# Minibinder variants against a flavin reductase like protein

The target was a flavin reductase like domain-containing protein from Sphingomonadaceae.

Target sequence: MFRQSMRRLASSVSVVACLADGEWVGMSATSVTSLTMDPPALLVCVNKQASMAAHLTLGMHFSVNLLNREHEGLSAAFGSSKLRAERFKDGGWAAGSSGVPVMGEALAAIECTVDKMVEYGSHVIVIGRVEEVRMGNEAHPLVYFDGKYR

Starting binder: SDAIEALLEDEEFRDIFNFLRQYIEEQGLSDEEARRIIERAAEAFAEQFGNEDFYDALMSLFEEYLRERNQ

Predicted complex (target, then binder):
């Protein structure tokens, strides 16, 4: 019963982005979770295979950019090394206050500092302290449900 | 279950719990706030790692932590 109920849990899709040696890098993620509102904090799981994983260390900055339904192609580009050159072309990306890429078309773009991190298996689990939030236009969120975008 | 007990003995898994516990303690969170964080994290990890036993194992460690914290 619990496993079956969890298949009905929809996950919003985000792009997590940062600087890697002065270059913008990012990955798509469905693992972003709000932890607390005071102080504001979130949690994200990042696959070690992603080039950005090595750059998510204590005190480093990153962004979480919530996607809408129009951004399925953008999400796919961040999930494919073959499409790396296309990743930051669409979405209205610009440097945020911390220099990390911030998506102007996002439902919300959240700039964070790595507050705590731990490795588990093939992933790094990161708690980010929220530094700044930019709200975008209301739209239907891009959702990952039962193995599909919706 | 044997799968839950295996997680509870896994050093990397216990590192996740200690990571969350340290965060809870550093922020000075109430038992209720801590429970919400652990529940949210456990749900996220069960989904991310495709392992429903993650939820039960994390909640088991958290309930033990609460008992010790409230002694």
């Amino acid at each position: 019963m619990f496993r079956q109920s969890m298949r009905r849990l929809a996950s919003s899709v985000s792009v997590v982005a940062c600087l890697a040696d002065g270059e913008w890098v990012g990955m798509s993620a469905t693992s972003v979770t709000s932890l607390t509102m005071d102080p504001p904090a979130l949690l994200v799981c990042v696959n070690k295979q992603a080039s950005m994983a090595a750059h998510l260390t204590l005190g480093m900055h990153f962004s979480v950019n919530l996607l809408n339904r129009e951004h399925e192609g953008l999400s796919a580009a961040f999930g494919s090394s073959k499409l790396r050159a296309e990743r930051f072309k669409d979405g209205g990306w610009a440097a945020g206050s911390s220099g990390v890429p911030v998506m102007g078309e996002a439902l919300a773009a959240i700039e964070c500092t790595v507050d705590k991190m731990v490795e588990y298996g093939s992933h790094v689990i990161v708690i980010g302290r929220v530094e700044e939030v930019r709200m975008g236009n209301e739209a239907h969120p891009l959702v990952y449900f039962d193995g599909k975008y919706r | 279950s044997d799968a839950i007990e295996a997680l509870l003995e896994d050093e990397e898994f216990r590192d996740i719990f200690n990571f969350l516990r340290q965060y809870i303690e550093e922020q000075g969170l109430s038992d209720e706030e801590a429970r919400r964080i652990i529940e949210r994290a456990a749900e996220a990890f069960a989904e991310q790692f495709g392992n429903e036993d993650f939820y039960d194992a994390l909640m088991s460690l958290f309930e033990e932590y609460l008992r010790e914290r409230n002694q």

Nothing was tested in the laboratory: all structures and effects on binding were model predictions.

## Aromatic contacts and the acidic rim

The first variant carried Y23W in binder helix 2, where Tyr23 had packed against target Lys116 and Ile127. It scored far above the starting design and became the best design so far. Trp23 kept both contacts, reached target Thr36 and Ala41, and hydrogen-bonded to Asp115, while binder Gln22 and Gln27 also gained contacts. The larger indole probably covered more of these strands while supplying a well-placed donor.

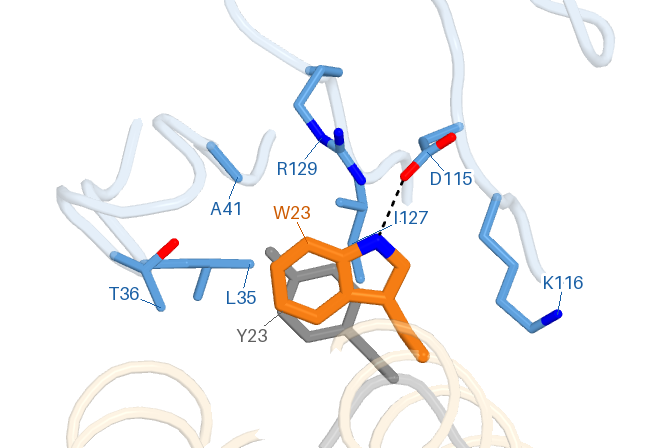
Y23W, with the old side chain in gray, the new one in orange, and target residues including Thr36, Ala41, Asp115, Lys116 and Ile127 in blue. Dashes in these pictures mark polar contacts in a single prediction; the description keeps to bonds found in a majority of the models.

F49M and F54L replaced two rings: Phe49 in helix 3, against target Tyr120, His123 and Ile125, and Phe54 in helix 4, against Tyr120. Predicted affinity was far lower, and the pair was dropped. The model could not place this binder reliably. Aliphatic side chains may have matched the target's rings poorly, though neither change was isolated.

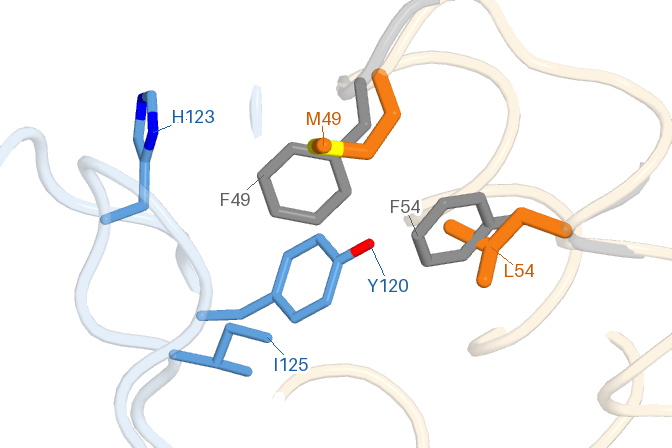
F49M and F54L laid onto the earlier pose, with target Tyr120, His123 and Ile125.

E47D shortened a helix 3 glutamate that only grazed target Leu9 and Ser11. The variant scored below the best design so far and was set aside. Asp47 found no lasting partner, and binder Glu12 lost its hydrogen bond to the backbone of target Gly121. That distant loss may have mattered, but its cause was unclear.

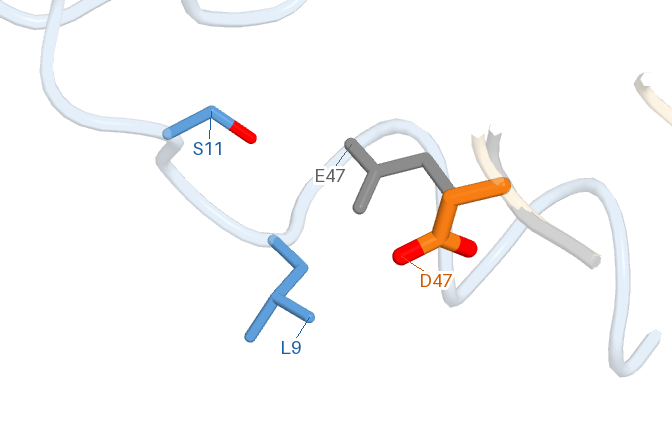
E47D beside target Leu9 and Ser11.

E43D and E52D shortened glutamates in helices 3 and 4, neither of which touched the target consistently in this design. The pair was predicted to destabilize the complex severely and was discarded. No dependable binding arrangement emerged. The contacts offered no explanation, although aspartate generally favors helices less than glutamate.

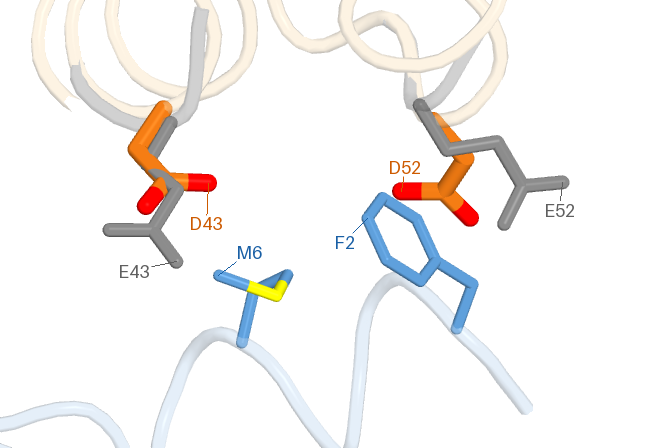
E52D and E43D laid onto the earlier pose, with target Phe2 and Met6.

## Helix 2 and the hydrophobic core

Q27N trimmed a helix 2 glutamine that lay against target Pro39 and hydrogen-bonded to Arg129. Predicted affinity was essentially unchanged, and Gln27 stayed. Asn27 kept the hydrogen bond without touching the proline, suggesting that this packing contributed little.

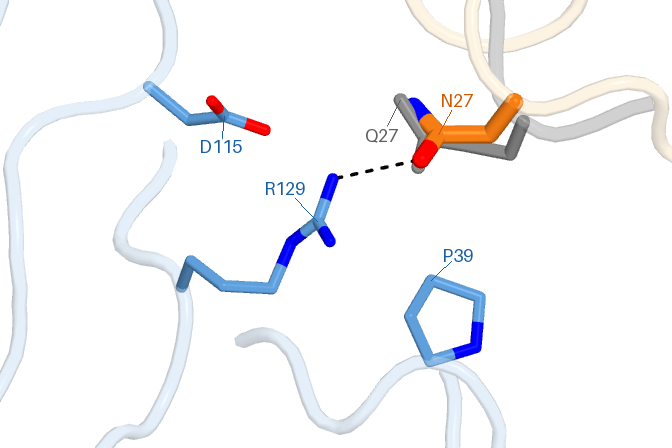
Q27N with target Pro39, Asp115 and Arg129.

Q27Y put a ring at the same site, facing target Pro39 and Arg129, while E47M replaced the glutamate skimming target Leu9 and Ser11. Together they were expected to reduce affinity sharply and were not kept. Yet Tyr27 packed against target Pro39 and Arg129 and hydrogen-bonded to Asp115 and Arg129, while Met47 met Leu9. These added contacts left the decline unexplained.

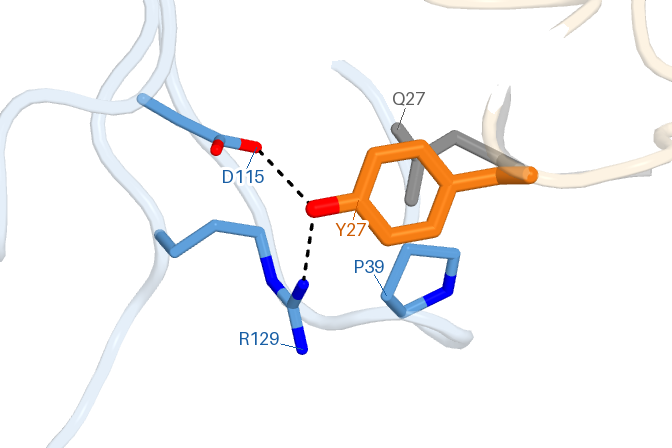
Q27Y with target Pro39, Asp115 and Arg129.

F49L and F54I substituted branched side chains for the phenylalanines flanking target Tyr120, of which Phe49 also touched His123 and Ile125. This variant scored far below the best design so far and was rejected. Its position on the target was uncertain, again suggesting that hydrophobicity alone could not replace at least one ring.

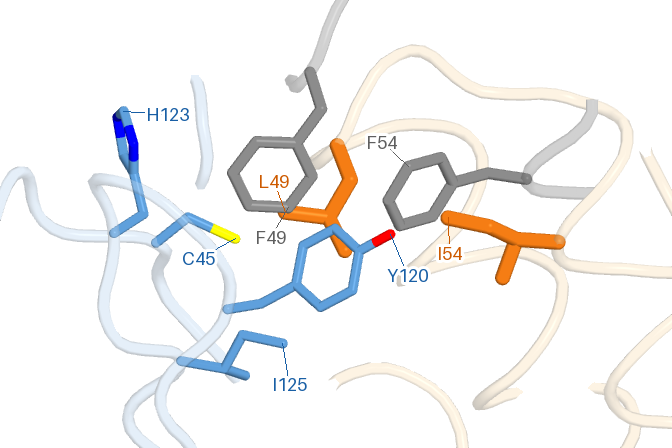
F49L and F54I with target Cys45, Tyr120, His123 and Ile125.

I16V and F45I made two core residues smaller. Ile16 in helix 2 had touched target Tyr120 and Ile125, and Phe45 in helix 3 had touched Leu43, Cys45 and Ile125. The pair was expected to enhance affinity, and both changes were carried forward. Val16 kept its partners, and Ile45 lost only Cys45. Binder Trp23 gained packing with target Leu35, and binder Gln48 with His123, while binder Gln27 left Pro39 and Phe49 left Ile125. Less bulk may have let the helices settle better, but the credit could not be divided.

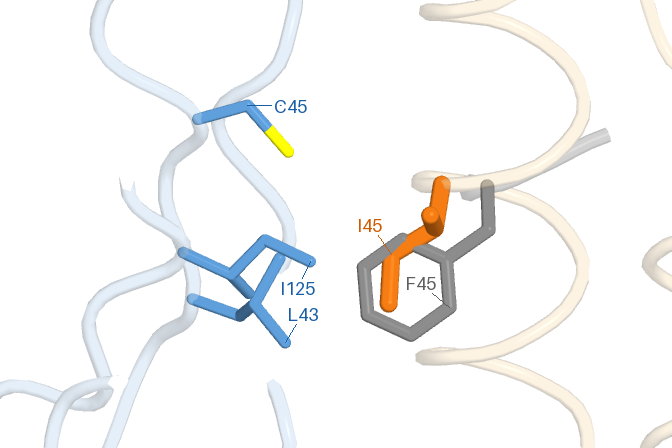
F45I with target Leu43, Cys45 and Ile125.

Q27N was next combined with E52D. Gln27 had bonded to target Arg129, and Glu52 by now touched target Phe2 and bonded to the Arg3 backbone. Much lower affinity was predicted, so neither change was retained. The binder shifted: Asn27 merely brushed target Pro39, Asp52 had no stable contact, and binder Ala44 left target Thr33. Since Q27N had been tolerated earlier, E52D was the likelier cause.

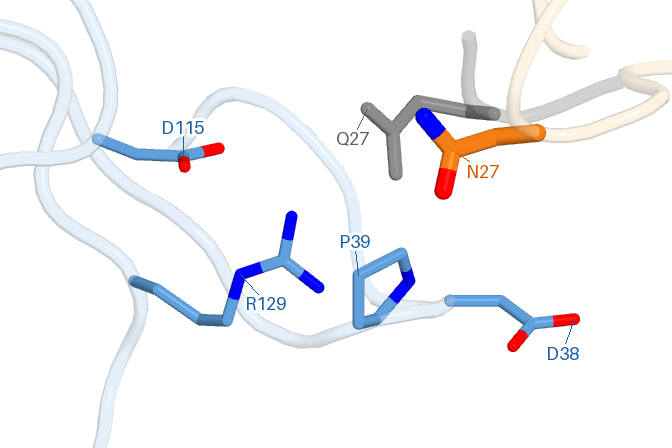
Q27N with target Asp38, Pro39, Asp115 and Arg129.

E12L and F54M altered two neighbors of target Tyr120; Glu12, in helix 2, also bonded to the backbone of target Gly121. The variant was predicted to destabilize the complex greatly and went no further. It could not be docked with confidence. Leucine cannot make a side-chain hydrogen bond and methionine lacks a ring, so either loss may have contributed.

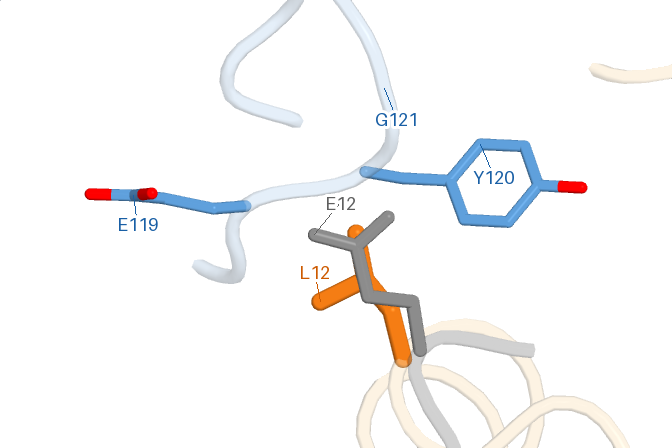
E12L laid onto the earlier pose, with target Glu119, Tyr120 and Gly121.

F13L changed a helix 2 residue in marginal contact with target Tyr120, and I37V shortened a helix 3 residue resting on target Leu35 and Thr36. The pair scored level with the best design so far and was not adopted. Leu13 remained marginal, and Val37 kept only Leu35. Both positions seemed to tolerate a smaller hydrophobic residue.

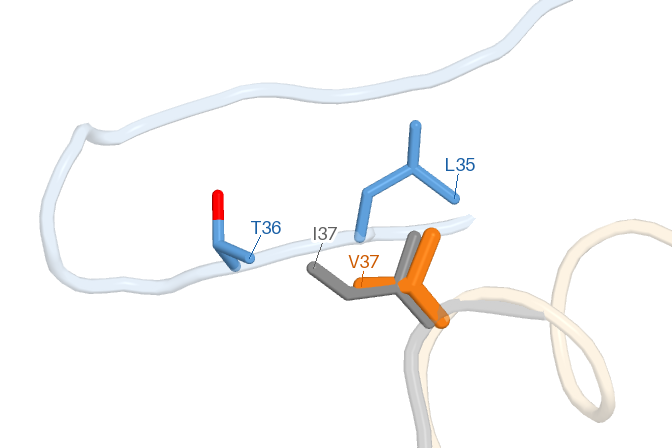
I37V with target Leu35 and Thr36.

Q27N returned alone, now with Val16 and Ile45 present, at the glutamine bonded to target Arg129. No appreciable change in affinity was predicted, and Gln27 again stayed. Asn27 preserved the bond, while binder Trp23 traded target Leu35 for Pro39. Either amide apparently sufficed, which further implicated E52D in the decline of the Q27N and E52D pair.

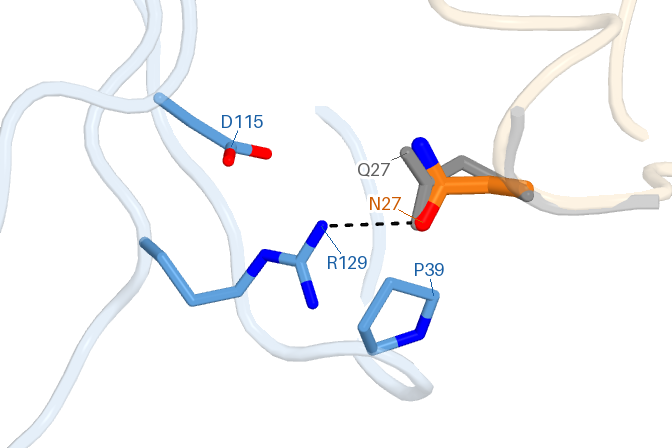
Q27N beside target Pro39, Asp115 and Arg129.

## Helix 3 and its flanking segments

F49A removed the ring lying against target Tyr120 and His123. Predicted affinity fell steeply, and Phe49 was retained. Ala49 reached only Tyr120. Binder Arg40 and Gln48 picked up contacts, but binder Gln22 lost target Lys116 and binder Ala44 lost target Thr33. This single change suggested that a large side chain at position 49 helped seat the whole binder.

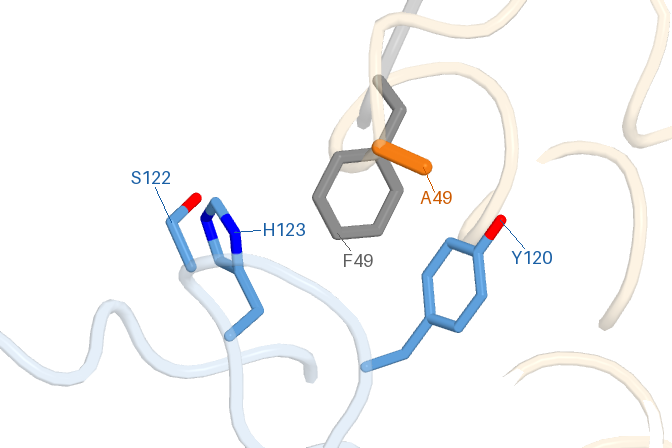
F49A with target Tyr120, Ser122 and His123.

A44N enlarged a helix 3 alanine that sat against target Thr33. The variant scored far below the best design so far and was abandoned. Asn44 touched target Ser31 and Thr33 and bonded to the Ser31 backbone, but binder Gln48 moved toward Ser31, losing both its packing and its hydrogen bond with target His123. The extra bulk probably displaced a more useful interaction.

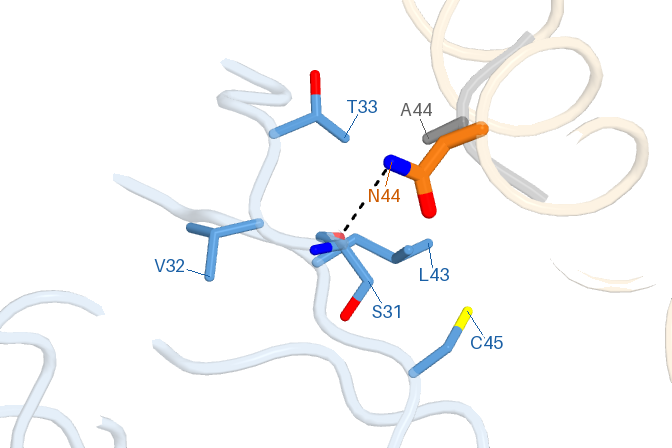
A44N with target Ser31, Val32, Thr33, Leu43 and Cys45.

L29K changed a loop leucine with no persistent target contact, and E47D shortened the glutamate then bonded to target Ser11. The pair was predicted to stabilize the complex, making this the best design so far. Lys29 bonded to the backbone of target Asp38, and Asp47 formed a salt bridge with target Arg7, although binder Arg40 lost its bond to the target Ser34 backbone. E47D alone had scored below an earlier design, so the gain may have come from Lys29 or from the altered surroundings of Asp47.

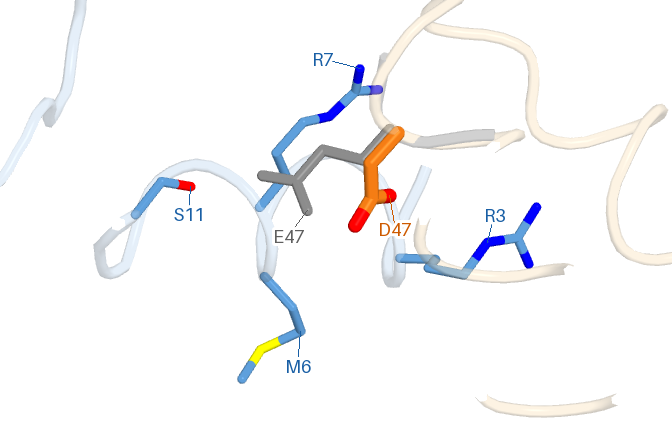
E47D with target Arg3, Met6, Arg7 and Ser11.

Y55D placed an acid in helix 4, where Tyr55 had rested against target Arg3. It was expected to reduce affinity and was not taken up. Asp55 still touched Arg3 and added a salt bridge. An exposed ion pair may have been worth less than a broad ring against the arginine.

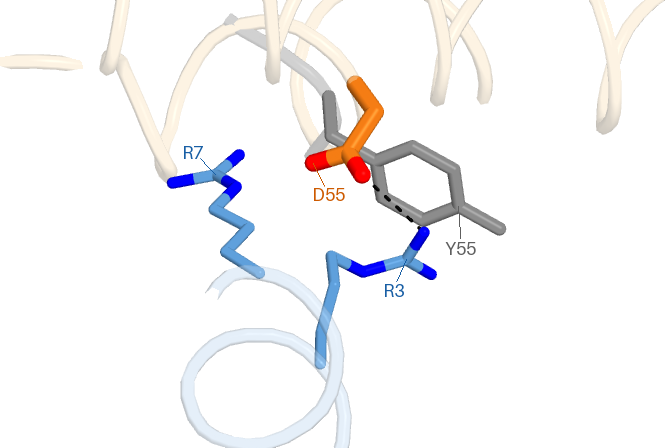
Y55D with target Arg3 and Arg7.

R40E reversed the charge of a helix 3 arginine that packed against target Leu35 and bonded to its backbone. Predicted affinity was far lower, and Arg40 remained. The model found no convincing placement for the variant. Glutamate is shorter and cannot donate a hydrogen bond to a backbone carbonyl, a plausible reason for the loss.

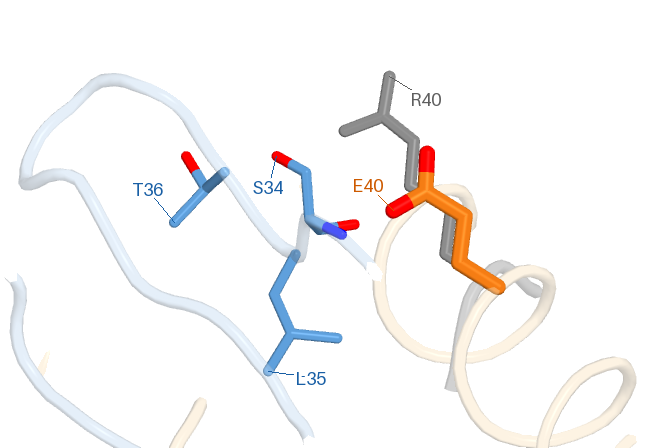
R40E laid onto the earlier pose, with target Ser34, Leu35 and Thr36.

I45P replaced the isoleucine against target Leu43 and Ile125, and E52Q neutralized the glutamate that touched target Gln4 and had a backbone hydrogen bond with Arg3. The variant scored far below the best design so far and was discarded. Its binding mode was unresolved. Proline probably distorted helix 3, though the lost charge could also have contributed.

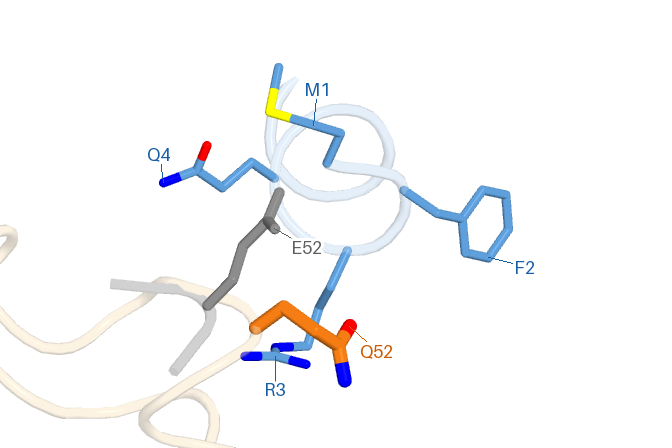
E52Q laid onto the earlier pose, with target Met1, Phe2, Arg3 and Gln4.

## The assembled interface

The best design overall carried I16V, Y23W, L29K, F45I and E47D. It scored far above the starting design, with a confidently predicted interface.

Final binder: SDAIEALLEDEEFRDVFNFLRQWIEEQGKSDEEARRIIERAAEAIADQFGNEDFYDALMSLFEEYLRERNQ

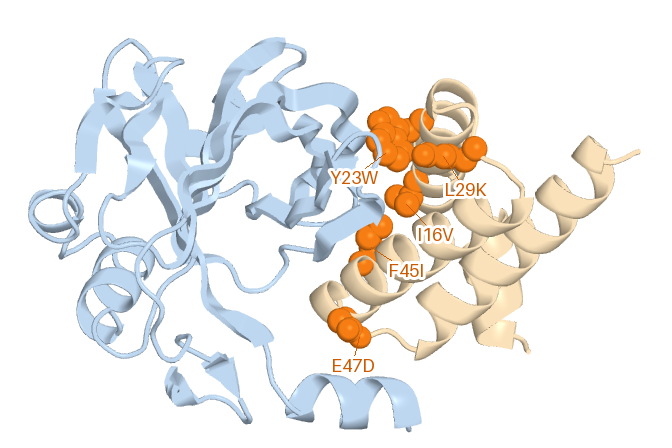
The final complex, with the target in pale blue, the binder in pale orange and the changed side chains as orange spheres.

The predictions favored hydrophobic coverage of the target's strands. Binder Trp23, the clearest single gain, spanned target Leu35, Thr36, Ala41, Lys116 and Ile127 and bonded to Asp115. Beside it, binder Phe19, never varied, covered target residues 116–118, Ile125 and Ile127. Compact aliphatic residues at binder positions 16 and 45 suited target Ile125. Phenylalanine was favored at position 49, against target Tyr120 and His123, and possibly at 54, which was never changed alone.

Around this core, the predictions favored arginine at binder position 40 for the target backbone, a small residue at 44, an aromatic at 55, either amide at 27 and probably glutamate at 52. Lys29 and Asp47 were supported only as a pair. Binder Glu12, Glu26 and Gln48 supplied further polar contacts, to target Gly121, Lys116 and His123 respectively, without being tested singly.

The predictions disfavored removing the ring at binder position 49, reversing the charge at 40, crowding 44 and, probably, placing proline in helix 3. New hydrogen bonds and salt bridges did not ensure higher predicted affinity, particularly when they came at the expense of existing packing.